User: The target is a DUF5082 domain-containing protein from Lachnospiraceae.

Target sequence: MAKKNDRKEYNKLKKKKADNKKQQEQCQSEIDVLDEKIERLKAAYRKLDDAKEAIDDIKHNQRNMINSDLYQCMWTGSNAQECYDSCESGNLYTAYDGYVSNIDAAEDAINWEINTLKEKMNEKYGVLSGLVNAWDDLCTKIQNFFN

Starting minibinder: ELEELEELLEELLEDLKPDGDDPESDRDKTFLKKFLEILLKILKKLRKVRDVLKEVLELGSPRIRDAIRSIDDLIEKIEEKLEELLRKILDDLK

Model: All structures and binding effects here are computed by a model, not measured.

User: What does the binder mutation Leu53→Ala do in the first round?

Model: It is predicted to be harmless. Leu53, in the binder's second helix, only grazes the target's Leu48, and alanine makes no steady contact, so there seems little to lose. The starting sequence remains the working design.

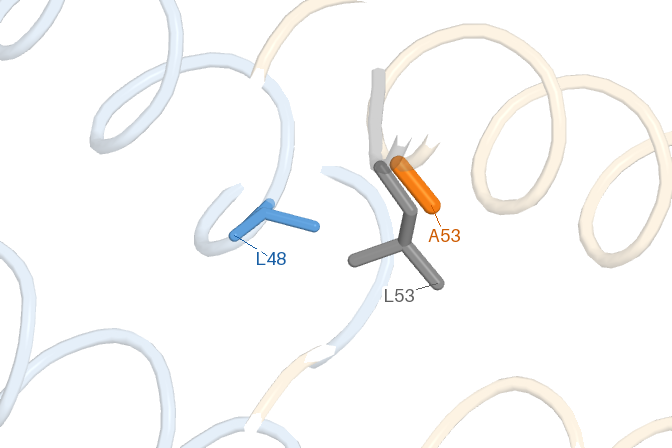
Leu53→Ala beside target Leu48, with the old side chain gray, the new one orange and the target blue. Only one of the repeated predictions is pictured each time, with dashes for its possible hydrogen bonds; some don't hold up in repeat predictions, and the text doesn't count them.

User: What about Val52→Pro with Glu55→Ser, in the same helix?

Model: The pair underperforms in silico and is dropped. Val52 rests against the target's Ala44, Lys47 and Leu48, while proline keeps only Lys47. Position 55 is marginal before and after. Lost packing and proline's tendency to distort helices are plausible causes, though neither mutation is tested alone.

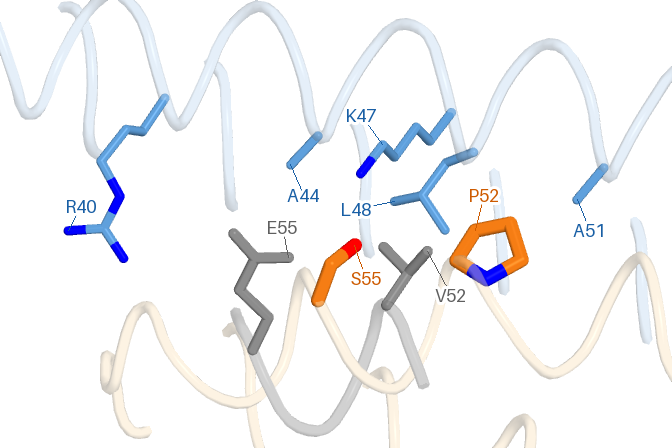
Val52→Pro and Glu55→Ser near target Arg40, Ala44, Lys47 and Leu48.

User: And Ile42→Tyr with Arg63→Leu?

Model: Together they are predicted to be harmless, leaving the working design unchanged. In the second helix, tyrosine keeps the target's Ile58 but trades Tyr96 for Asn61 and Gln62. In the third, Leu63 merely brushes the target's Ala109, which arginine leans on. Gains and losses may cancel.

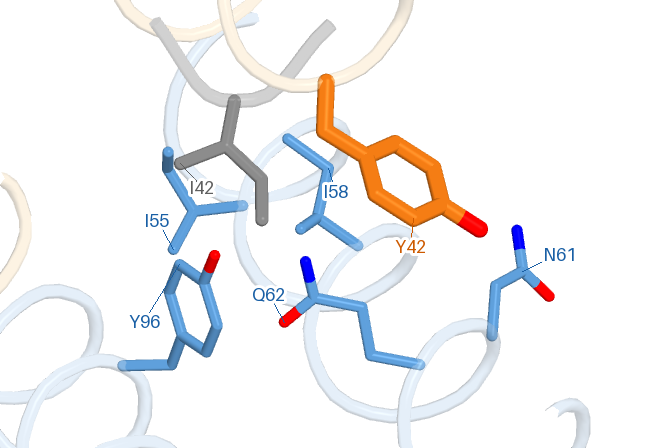
Ile42→Tyr among target Ile58, Asn61, Gln62 and Tyr96.

User: How does Leu53→Tyr fare?

Model: It is predicted to be harmful and is not kept. Tyrosine gives up the faint touch on target Leu48, but so does the tolerated alanine, so contacts don't explain this. The ring may simply fit poorly.

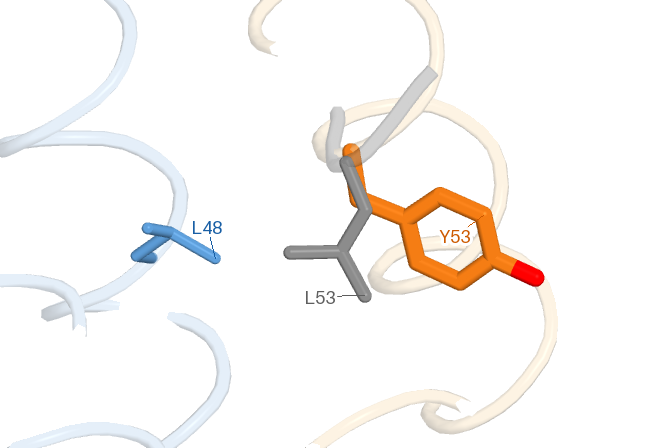
Leu53→Tyr beside target Leu48.

User: What happens with Phe31→Tyr and Leu85→Glu?

Model: This variant underperforms badly in silico and is discarded. Phe31, in the second helix, lies against the target's Cys73 and Tyr84, and Leu85, in the third, against Cys83. Afterward the model cannot place the binder reliably. Both mutations add polarity to nonpolar contacts, so either could be responsible.

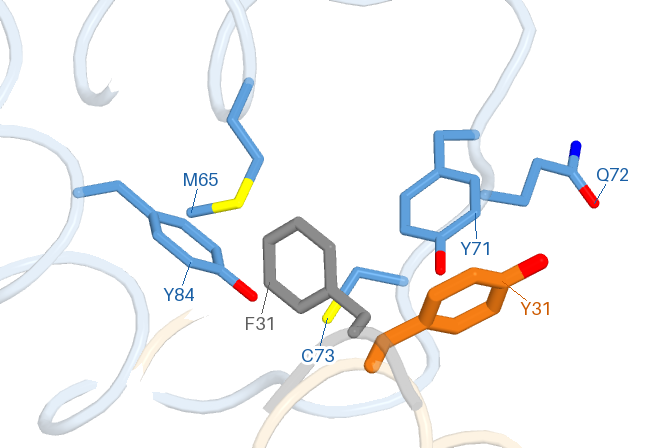
Phe31→Tyr, overlaid on the earlier design's pose, near target Met65, Cys73 and Tyr84.

User: And Ile75→Asn, in the third helix?

Model: It outperforms by a wide margin in silico and enters the working design. Isoleucine only packs against the target's Tyr99, whereas asparagine both packs and hydrogen-bonds to it, suggesting that this tyrosine rewards a polar partner. Farther away, the binder's Phe31 leaves target Tyr84 for Ile66 and Leu70, which may contribute.

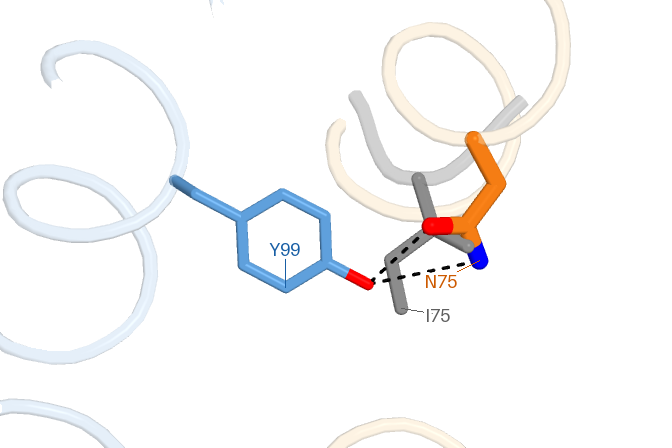
Ile75→Asn beside target Tyr99.

User: What does Leu85→Phe do on that background?

Model: It is predicted to be harmful, so leucine stays. Leu85 now sits against the target's Glu82, Cys83 and Leu92. Phenylalanine exchanges Glu82 for Ser86 and Cys87, but the binder shifts and its Asp28 loses a hydrogen bond to the backbone of target Met74. The ring probably needs more room than the site offers.

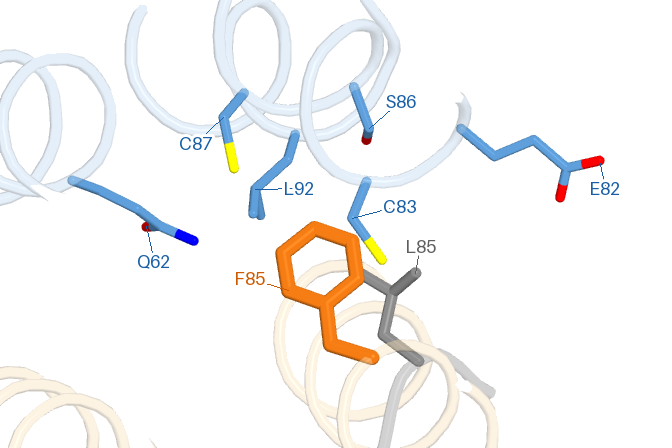
Leu85→Phe among target Glu82, Cys83, Ser86, Cys87 and Leu92.

User: What about Lys88→Tyr, a turn farther along?

Model: The prediction is that it is very harmful, and it is set aside. Lysine touches the target's Asn79 and forms a salt bridge with Glu82. Tyrosine lies against both, plus Cys83, without the charge pairing. The binder's Phe31 also loses target Met65 and Ile66, so the bulk may unsettle neighboring packing.

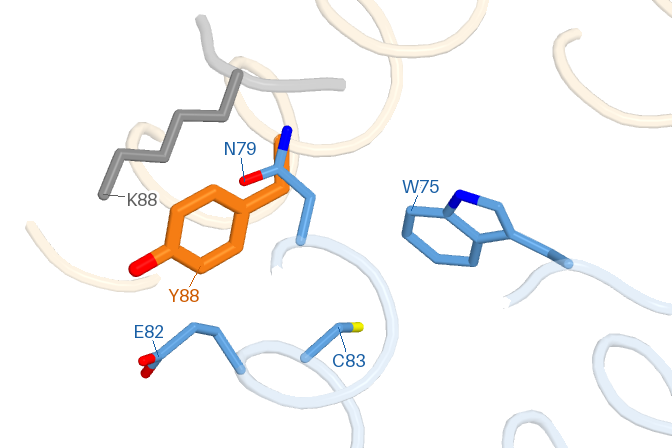
Lys88→Tyr near target Asn79, Glu82 and Cys83.

User: And Leu85→Phe combined with Asp92→Thr?

Model: The combination underperforms severely in silico and is dropped. Phe85 touches only the target's Cys87. Asp92, near the binder's C-terminus, hydrogen-bonds to target Trp75 and Asn79, while threonine just rests on Trp75. Since Phe85 alone does less damage, losing those bonds probably adds to the cost.

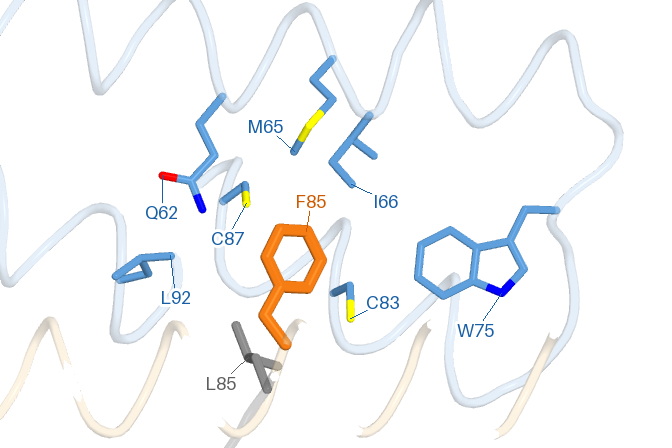
Leu85→Phe in the double mutant, near target Cys83, Cys87 and Leu92.

User: How do Glu55→Tyr and Asn75→Ile do together?

Model: They are predicted to be strongly harmful, and neither is kept. Glu55 by now forms a salt bridge with the target's Arg40, which tyrosine trades for packing on Ala44 and Lys47. Ile75 loses the hydrogen bond to target Tyr99. Undoing the earlier gain could explain the result, leaving Tyr55's effect unclear.

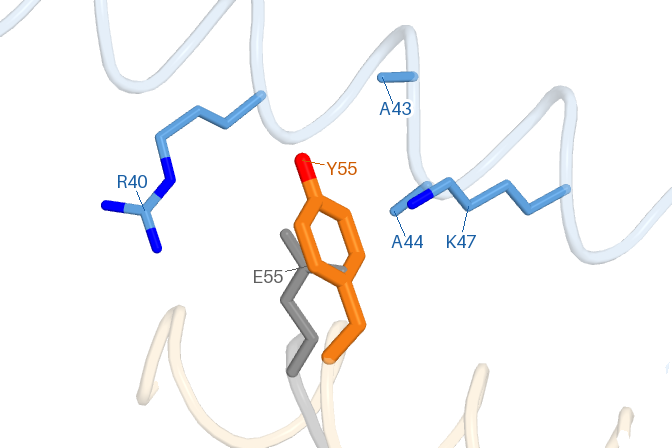
Glu55→Tyr near target Arg40, Ala44 and Lys47.

User: What about Leu46→Ile with Lys88→Leu?

Model: In silico, this pair underperforms, so the working design stands. In the second helix, Ile46 still packs on the target's Tyr99 but lacks Leu46's backbone hydrogen bond to it. Leu88 touches target Asn79 and Glu82 with no salt bridge. The effects can't be separated.

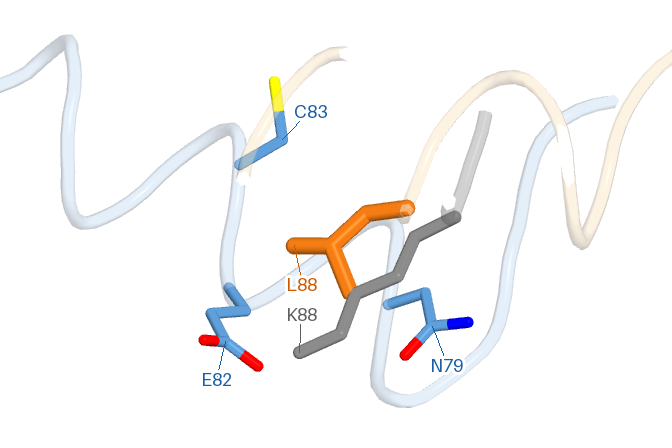
Lys88→Leu near target Asn79, Glu82 and Cys83.

User: And Leu46→Gly with Lys88→Glu?

Model: These are predicted to be very harmful and are dropped. Glycine, with no side chain and little taste for helices, hardly reaches the target's Tyr99. Glu88 puts a negative charge beside target Glu82, likely turning attraction into repulsion. Either could account for the decline.

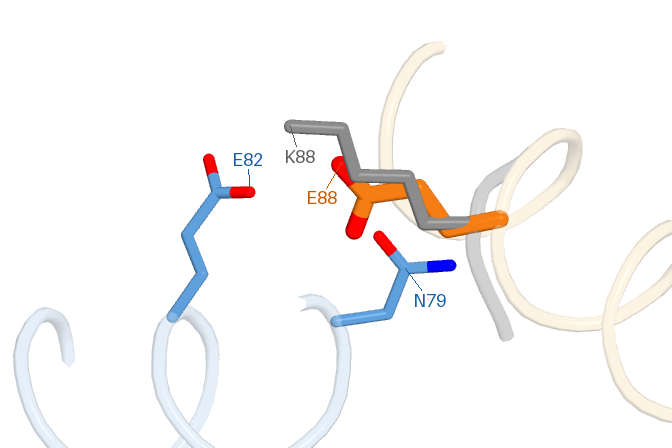
Lys88→Glu beside target Asn79 and Glu82.

User: What does Leu93→Val do?

Model: It underperforms heavily in silico, and leucine is retained. Leu93, at the end of the third helix, packs against the target's Trp75, which the shorter valine cannot steadily reach. The binder's Asp28 also loses its bond to target Met74, so Leu93 may help seat this end of the interface.

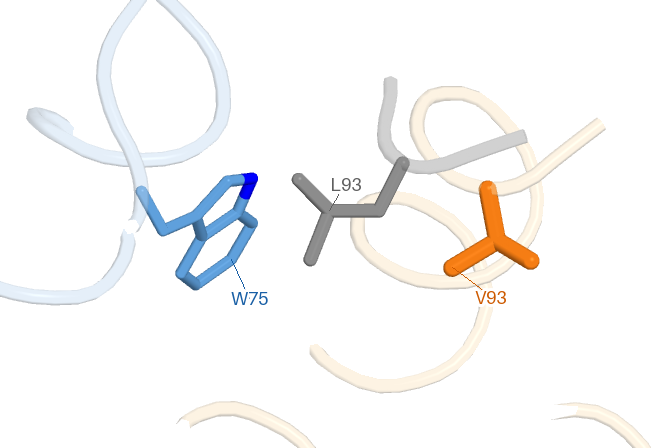
Leu93→Val beside target Trp75.

User: How about Ile42→Leu with Lys88→Asn?

Model: The pair is predicted to be helpful, and both join the working design. Leu42 keeps the target's Ile58 and Tyr96 but releases Ile55. Asn88 stays against target Asn79 without the Glu82 salt bridge, which therefore seems dispensable. The binder's Ile78 gains target Leu92, but the contacts don't clearly explain the improvement, and neither mutation can be credited alone.

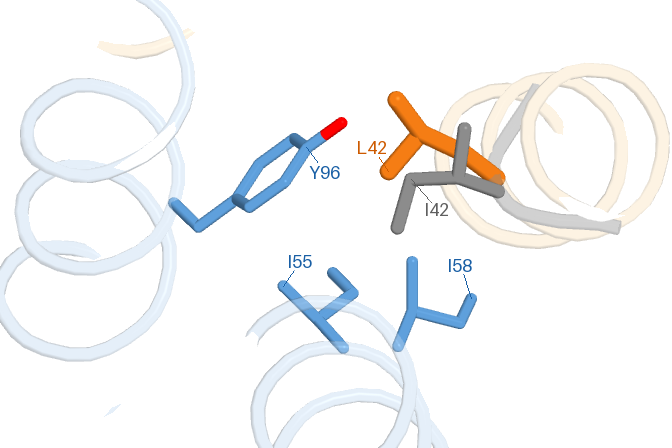
Ile42→Leu among target Ile55, Ile58 and Tyr96.

User: And Glu24→Pro with Gly60→Met?

Model: They underperform sharply in silico and are left out. Glu24, early in the second helix, touches the target's Met74, while proline makes no steady contact. Position 60, in a loop, only skims target Glu113 either way. The binder's Lys34 also loses a salt bridge to target Asp69. Replacing glycine or adding proline may strain the backbone.

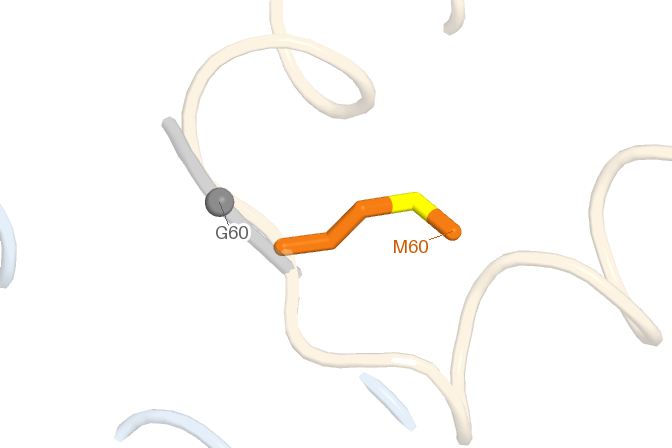
Gly60→Met, with no target residue close enough to be drawn.

User: Which design comes out best, and what does this target want?

Model: The best carries Ile42→Leu, Ile75→Asn and Lys88→Asn, and far outperforms the start in silico.

Final sequence: ELEELEELLEELLEDLKPDGDDPESDRDKTFLKKFLEILLKLLKKLRKVRDVLKEVLELGSPRIRDAIRSIDDLNEKIEEKLEELLRNILDDLK

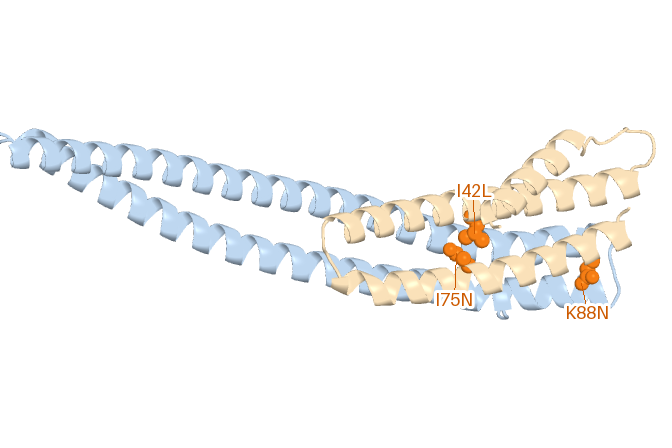
The final complex, with the target pale blue, the binder pale orange and the mutated side chains as orange spheres.

The predictions favor a largely nonpolar face along the binder's second and third helices, with well-placed polar partners. The clearest preferences are Asn75 hydrogen-bonding to target Tyr99, Leu93 reaching target Trp75, and leucine over phenylalanine at 85, against target Cys83 and Leu92.

Paired mutations give weaker support for keeping Phe31 near target Cys73, Leu46 on target Tyr99, Val52 against target Ala44 and Leu48, and Asp92 bonded to target Trp75 and Asn79. Binder position 42 appears to accept different hydrophobic shapes against target Ile58, and 88 does well as lysine or, alongside Leu42, asparagine.

The predictions disfavor aromatic rings at binder positions 53, 85 and 88, and shortening Leu93. More tentatively, they argue against acidic residues at 85 or 88 near target Glu82, proline or glycine in the second helix, and replacing the loop's Gly60.